# A nanobody against 6-carboxy-5,6,7,8-tetrahydropterin synthase

The nanobody covers a largely helical surface, with adjoining loops, on 6-carboxy-5,6,7,8-tetrahydropterin synthase from Jeotgalicoccus.

Target: MNINDVKPPAEFKYFEEQVTIHKHFSFICDNRIFFSNTAFKDLKNHHYSFSIEISSPVNALGLATDFHLIDKIYDEEIGIKLDNCLLNETLPEMNTTAENISYWLFEELSARLPENDVLLKVTLYENPRQGVTITKQMTLHKFT

Starting nanobody: EVQLVESGGGLVQAGGSLRLSCVASGITYDLPVMAWYRQPPGNERDWVATIGDFTILYADSVKGRFTVSRDNAKNTLYLQMNSLEPEDTATYYCWDKLLGIWGQGTLVTVSS

Predicted starting complex, target first:
């Protein structure tokens, strides 16, 4: 059988629940990180990458949320503040640490994903050996 | 158990204003991403506004007329609605994105 001979199946969907979908992104930026009011480190043309995990429903065709929709959200709303930017200028007034960038990413993605999609995790790598993870559960736990 | 309770709905004439509140109870934490939705009579639920620590977003239909805000010390989300139109008539719900919970709703009726 050649791939060009393949016909639509009688049944498109067998799984009726949520799946976890994954996406990976990268950006290059400038960033000044502060260790005190007077101590800082400058990162120039620094490569960050991050991964996300999203709980997404499977539709009648057996498809979760379109990956291109997630790419569009990143490209149009989020990456424009990151890629080829000075993070201190384009992000909120904060110390632009991997920790704070990860939380910012979590909120921005959560706010823009479709209603039935739930962001579970963001992992930001400041380099190939080091990174920070923010999970949905971490953002829910506060005080009692 | 976490509950969201809306209030502040009622009858108002076109051009009027209302302020809705949504109080989170059964928890003592900041609600990082909250939203307002509305369901017009006989129609599907529509997104209105979203607020987080860094994020404020509005549906095009309410931009410039509605303002979302929150008071984290009181675990309360607000929706200030100005220049109300009959098309704004709906049951308004608050919603927590991360917990996936809805409030009971508060009815807003805008008369012409």
């Amino acid at each position: 059988m050649n791939i060009n001979d393949v016909k639509p199946p009688a049944e498109f969907k067998y799984f009726e629940e949520q799946v976890t979908i994954h996406k990976h992104f990268s950006f290059i930026c400038d960033n000044r990180i502060f260790f005190s009011n007077t101590a800082f480190k400058d990162l120039k043309n620094h490569h960050y990458s991050f991964s996300i995990e999203i709980s997404s429903p499977v539709n009648a065709l057996g498809l979760a949320t379109d990956f291109h929709l997630i790419d569009k959200i990143y490209d149009e709303e989020i990456g424009i503040k990151l890629d080829n930017c000075l993070l201190n200028e384009t992000l909120p007034e904060m110390n632009t640490t991997a920790e704070n960038i990860s939380y910012w990413l979590f909120e921005e993605l959560s706010a823009r994903l479709p209603e039935n999609d739930v962001l579970l995790k963001v992992t930001l790598y400041e380099n190939p050996r080091q990174g920070v993870t923010i999970t949905k559960q971490m953002t829910l736990h506060k005080f009692t | 158990e976490v509950q969201l309770v809306e209030s502040g709905g009622g009858l108002v004439q076109a051009g009027g204003s209302l302020r809705l509140s949504c109080v989170a109870s059964g928890i003592t934490y900041d609600l990082p991403v909250m939203a307002w939705y509305r369901q017009p009579p006989g129609n599907e639920r529509d997104w209105v506004a979203t607020i987080g620590d860094f994020t404020i977003l509005y549906a095009d239909s309410v931009k410039g007329r509605f303002t979302v805000s929150r008071d984290n010390a009181k675990n309360t989300l607000y929706l200030q609605m100005n220049s109300l139109e009959p098309e704004d008539t709906a049951t308004y719900y608050c919603w927590d994105k991360l917990l996936g919970i809805w409030g009971q709703g508060t009815l807003v009726t805008v008369s012409s």

All structures and outcomes here come from computation, with no affinity measured. Numbering is sequential along each chain, without antibody conventions. Mutations are in the binder, and the residues they contact are the target's. Each mutant is compared with the parent, the best design so far.

## CDR2 and the flanking loops

Q: In CDR2, Asp53 hydrogen-bonds to Tyr103 and Glu107, and Thr55 to Glu107 and Glu108. Does changing aspartate 53 to glutamine and threonine 55 to asparagine improve predicted binding?

A: No, it declines sharply. The mutant cannot be placed reliably, so contacts offer no explanation.

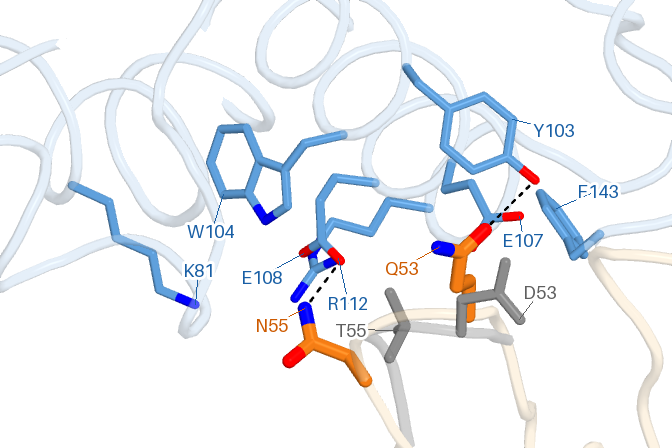
Aspartate 53 to glutamine and threonine 55 to asparagine near Tyr103, Glu107 and Glu108, with old side chains gray, new ones orange and target residues blue. Each close-up shows one of several predicted models, with close polar atoms joined by dashes; the text follows the consensus of the predictions, so the two can differ.

Q: CDR1's Thr28 grazes Phe143, while CDR3's Gly100 has no lasting contact. Tighter or looser after threonine 28 to asparagine and glycine 100 to glutamine?

A: Tighter, as predicted, and both mutations carry forward. Asn28 has no stable partner, but Gln100 hydrogen-bonds to the Glu115 backbone and rests against Val118, probably supplying reach that glycine lacks.

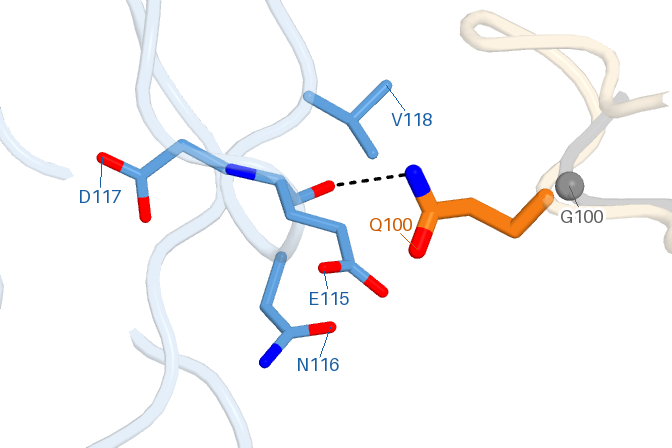
Glycine 100 to glutamine beside Glu115 and Val118.

Q: Asp30 hydrogen-bonds to the Leu140 and Phe143 backbones, Leu57 lies against Arg112, and Leu99 against Leu140. Is modelled binding worse or better with aspartate 30 to glutamate, leucine 57 to phenylalanine and leucine 99 to isoleucine?

A: Much worse. Phe57 adds Ala111 and Ile99 keeps Leu140, but Glu30 loses both hydrogen bonds, and binder Thr50 and Thr55 leave Ala111. These losses may outweigh the added packing.

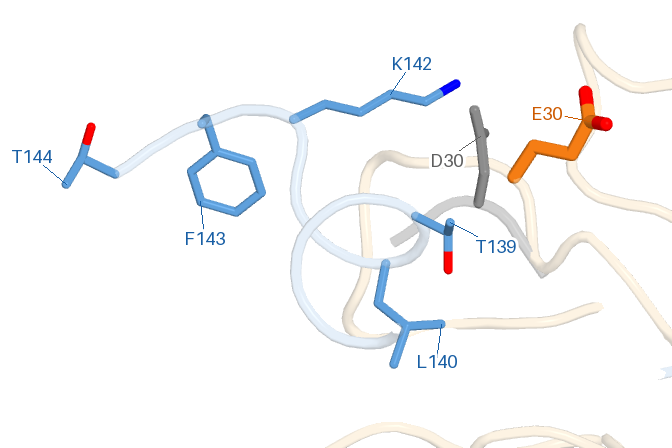
Aspartate 30 to glutamate near Leu140, Lys142 and Phe143.

## The helix around Glu107 and the following loop

Q: Pro32 brushes Tyr103, Glu107, Thr139 and Leu140, and Leu57 meets Arg112. Against the parent, do proline 32 to tyrosine and leucine 57 to tryptophan improve predicted binding?

A: No, it declines. Tyr32 presses against Tyr103, Phe106, Glu107 and Thr139, and Trp57 keeps Arg112, but binder Leu98 loses Leu140. The rings may crowd the interface.

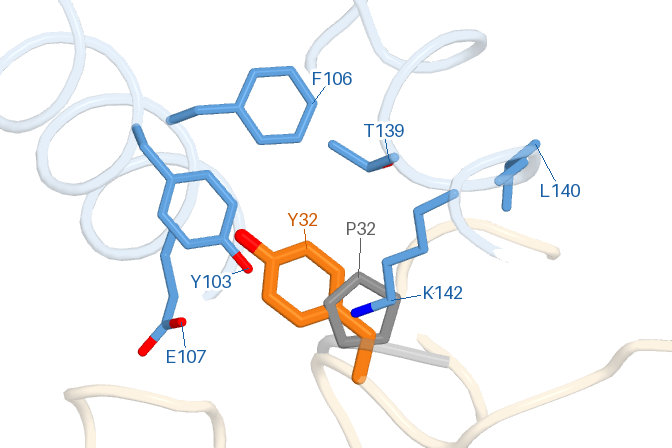
Proline 32 to tyrosine among Tyr103, Phe106, Glu107 and Thr139.

Q: Val33 touches Ala111, while Lys97 lies against Ser110 and hydrogen-bonds to the backbones of Leu113, Pro114, Glu115 and Asp117. Tighter or looser after valine 33 to proline and lysine 97 to arginine?

A: Looser, in the prediction. Pro33 shifts to Glu107, and Arg97 trades the Glu115 bond for one to Ser110. Lysine's compact charged tip may fit these backbone oxygens better.

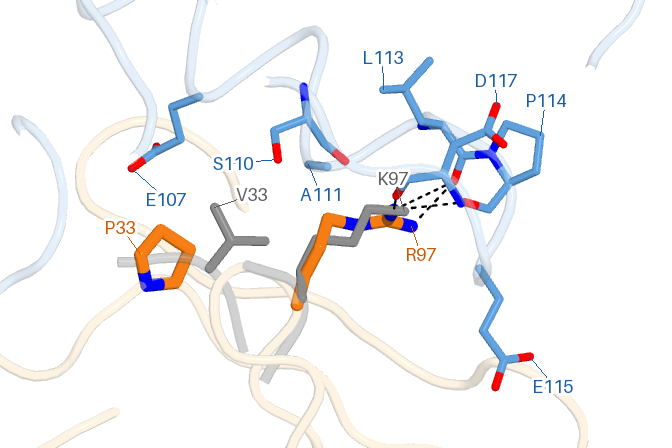
Valine 33 to proline and lysine 97 to arginine near Glu107, Ala111 and Glu115.

Q: Phe54 nestles against Pro92, Tyr103, Trp104 and Glu107, and Thr55 bonds to Glu107 and Glu108. Is computed binding worse or better with phenylalanine 54 to tyrosine and threonine 55 to aspartate?

A: Worse. Tyr54 keeps the packing but loses a backbone hydrogen bond to Glu107. Asp55 forms a salt bridge with Arg112, yet gives up threonine's bonds and probably repels Glu108.

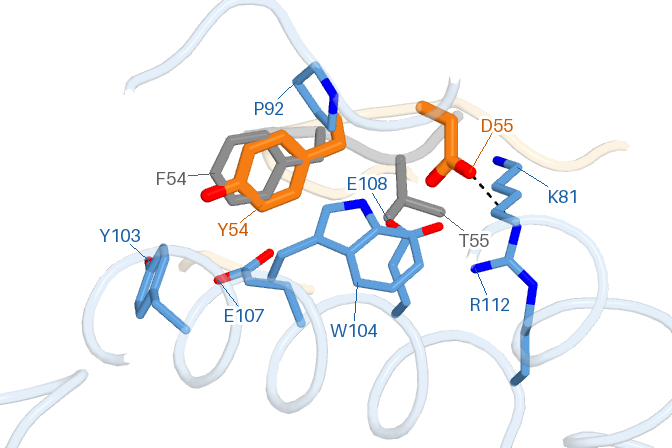
Phenylalanine 54 to tyrosine and threonine 55 to aspartate near Trp104, Glu108 and Arg112.

Q: Thr55 bonds to both glutamates, while Leu98 touches Phe106 and Leu140 and bonds through its backbone to Lys136. Do threonine 55 to isoleucine and leucine 98 to arginine improve predicted binding?

A: No, it falls steeply. Ile55 has no hydroxyl for the glutamates, and Arg98 gains bonds to Thr139 but leaves Phe106. Each site plausibly receives the wrong polarity.

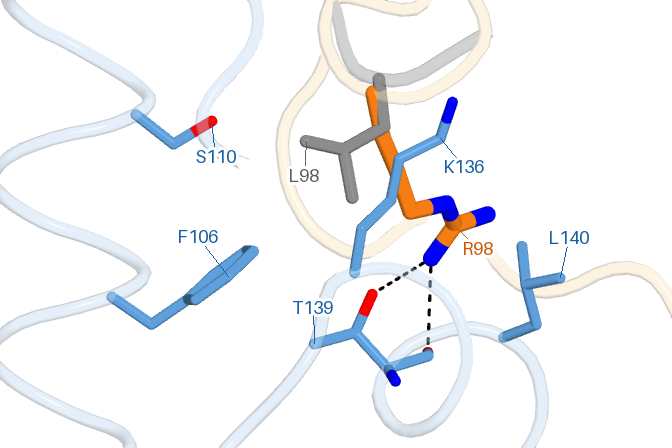
Leucine 98 to arginine near Phe106, Lys136 and Thr139.

Q: Asp53 bonds to Tyr103, Glu107 and Lys142, Phe54 covers the Trp104 patch, and Lys97 holds the loop backbone. Tighter or looser after aspartate 53 to tyrosine, phenylalanine 54 to methionine and lysine 97 to asparagine?

A: Far looser, as modelled. Tyr53 loses the Lys142 salt bridge, Met54 packs only against Pro92, and Asn97 seems too short to reach the loop. Any of these could contribute.

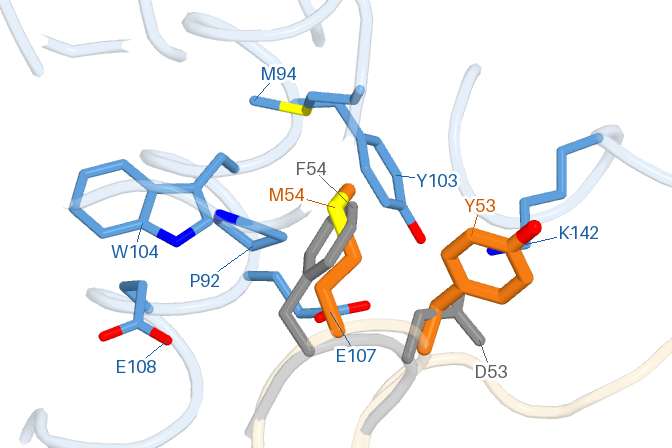
Aspartate 53 to tyrosine and phenylalanine 54 to methionine near Pro92, Tyr103 and Trp104.

Q: Thr55 still bonds to the glutamates, and Lys97 to the loop. Is predicted binding worse or better with threonine 55 to serine and lysine 97 to arginine?

A: Worse. Ser55 bonds to Glu108 and Arg112 but leaves Glu107, and Arg97 again misses Glu115. Arginine's presence in both weaker mutants casts suspicion on it, without isolating it.

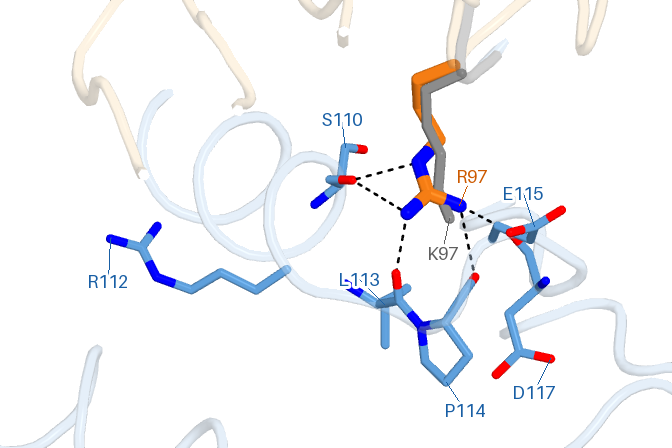
Lysine 97 to arginine beside Ser110, Pro114 and Glu115.

Q: Pro32 only skims the target, and Gly52 scarcely reaches Glu107. Do proline 32 to isoleucine and glycine 52 to threonine improve predicted binding over the parent?

A: Yes, and this mutant becomes the parent. Ile32 settles against Glu107 and Thr139, and Thr52 hydrogen-bonds to Glu108. Modest side chains seem to fill unused space, though the credit cannot be divided.

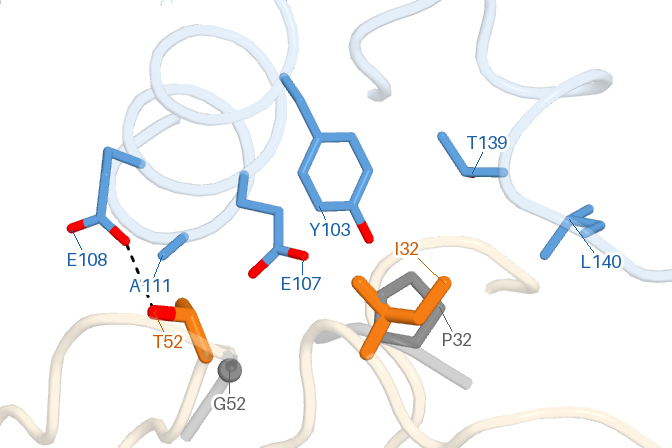
Proline 32 to isoleucine and glycine 52 to threonine near Glu107, Glu108 and Thr139.

## The Leu140 patch and the neighboring helix

Q: Asp53 bonds to Tyr103 and Glu107, and Leu98 contacts Phe106 and Lys136. Tighter or looser after aspartate 53 to tyrosine and leucine 98 to phenylalanine?

A: Much looser, by prediction. Tyr53 loses the Tyr103 bond and touches Phe143, Phe98 leaves Phe106 for Lys136 and Leu140, and binder Leu99 loses Leu140. The rings may be too bulky.

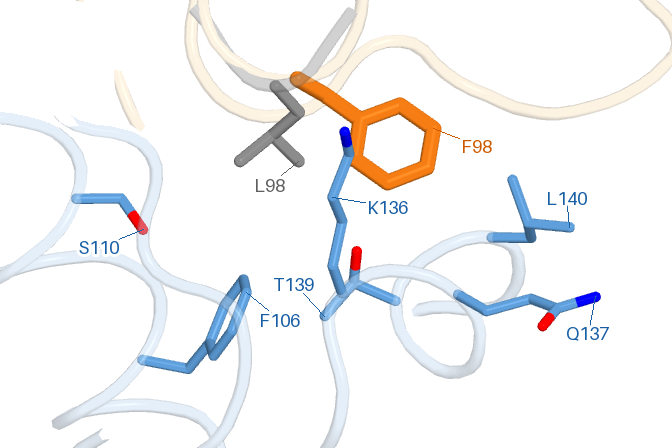
Leucine 98 to phenylalanine near Phe106, Lys136 and Leu140.

Q: Val33 now touches Glu107, Ser110 and Ala111, and Thr55 bonds only to Glu108. Is modelled binding worse or better with valine 33 to isoleucine and threonine 55 to serine?

A: Neither, so the parent stays. Ile33 keeps Glu107 and Ala111, and Ser55 keeps Glu108, suggesting that either small hydroxyl side chain serves.

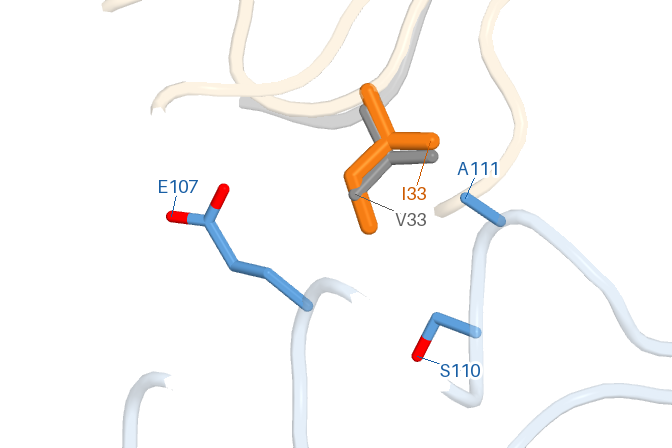
Valine 33 to isoleucine beside Glu107, Ser110 and Ala111.

Q: Asn28 has no regular partner, and Leu99 rests on Leu140. Do asparagine 28 to isoleucine and leucine 99 to arginine improve predicted binding?

A: No, it is on a par, and neither is kept. Ile28 merely brushes Phe143, while Arg99 retains Leu140, perhaps through its hydrocarbon stem.

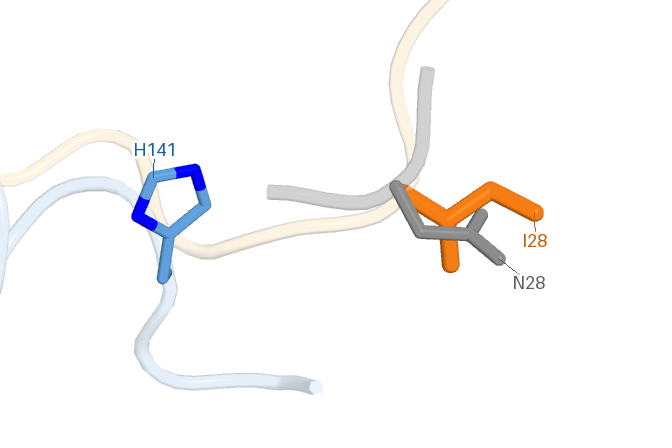
Asparagine 28 to isoleucine near His141.

Q: Asp53 bonds to Tyr103 but sits beside the like-charged Glu107, Thr55 bonds to Glu108, and Leu98 touches Phe106. Tighter or looser after aspartate 53 to serine, threonine 55 to serine and leucine 98 to isoleucine?

A: Tighter, as computed, and all three carry forward. Ser53 adds a hydrogen bond to Glu107, Ser55 keeps Glu108, and Ile98 packs against both Phe106 and Lys136. Relieved repulsion and snugger packing may each help.

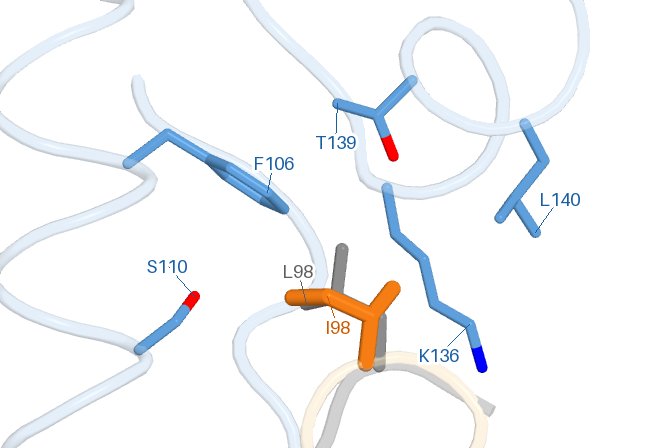
Leucine 98 to isoleucine beside Phe106 and Lys136.

Q: Phe54 covers Pro92, Tyr103, Trp104 and both glutamates, while Gln100 contacts Glu115 and Val118. Is predicted binding worse or better with phenylalanine 54 to asparagine and glutamine 100 to arginine?

A: Far worse. Arg100 keeps its contacts and adds a bond to Asn116. Asn54 bonds to Glu107 but leaves Tyr103 and Glu108, so reduced nonpolar coverage is the likelier cause.

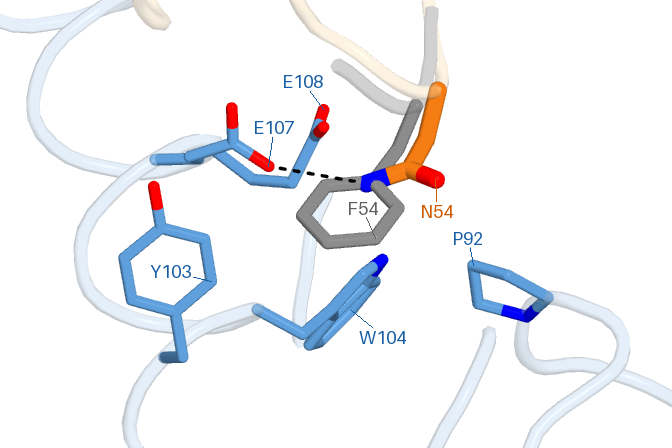
Phenylalanine 54 to asparagine near Pro92, Tyr103 and Trp104.

Q: Asp30 now lacks a lasting contact, Ile32 touches Phe106, Glu107 and Thr139, and Ser55 bonds to Glu108. Do aspartate 30 to asparagine, isoleucine 32 to tryptophan and serine 55 to tryptophan improve predicted binding?

A: No, it drops sharply. Asn30 stays unengaged. Both tryptophans touch more of the target, but binder Thr52 loses Glu108 and Thr50 loses Ala111, suggesting that their bulk displaces CDR2.

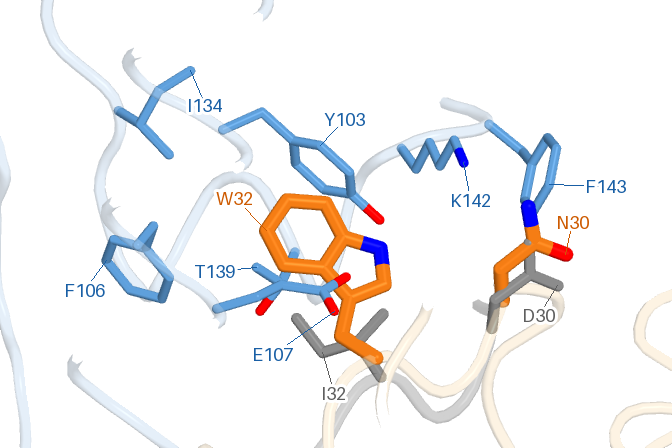
Isoleucine 32 to tryptophan and aspartate 30 to asparagine near Tyr103, Phe106 and Thr139.

## The whole interface

The best design carries Asn28, Ile32, Thr52, Ser53, Ser55, Ile98 and Gln100, and is predicted to bind far better than the starting nanobody.

Final sequence: EVQLVESGGGLVQAGGSLRLSCVASGINYDLIVMAWYRQPPGNERDWVATITSFSILYADSVKGRFTVSRDNAKNTLYLQMNSLEPEDTATYYCWDKILQIWGQGTLVTVSS

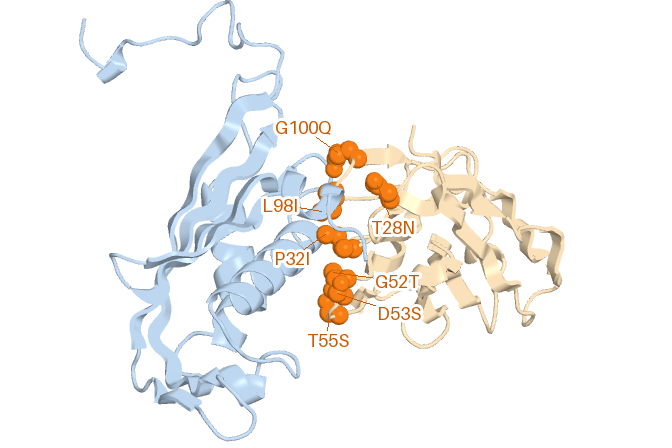
The final complex, with the target pale blue, the binder pale orange and side chains that differ from the start as orange spheres.

Since mutations come in groups, individual preferences are inferences. The predictions favor small hydroxyl side chains at binder positions 52, 53 and 55, facing the target's Glu107 and Glu108, and phenylalanine at 54 over Pro92, Tyr103 and Trp104. They favor medium-sized aliphatic residues at 32, 33 and 98, against the surface around Phe106, Ala111 and Thr139. Lysine at 97 and glutamine at 100 suit the backbone around the target's Glu115, while binder positions 28 and 99 appear more tolerant.

The predictions discourage negative charge beside the glutamates, replacements for binder Phe54 or Lys97, and aromatic rings at 32, 53, 55, 57 or 98, even where those rings touch more of the target.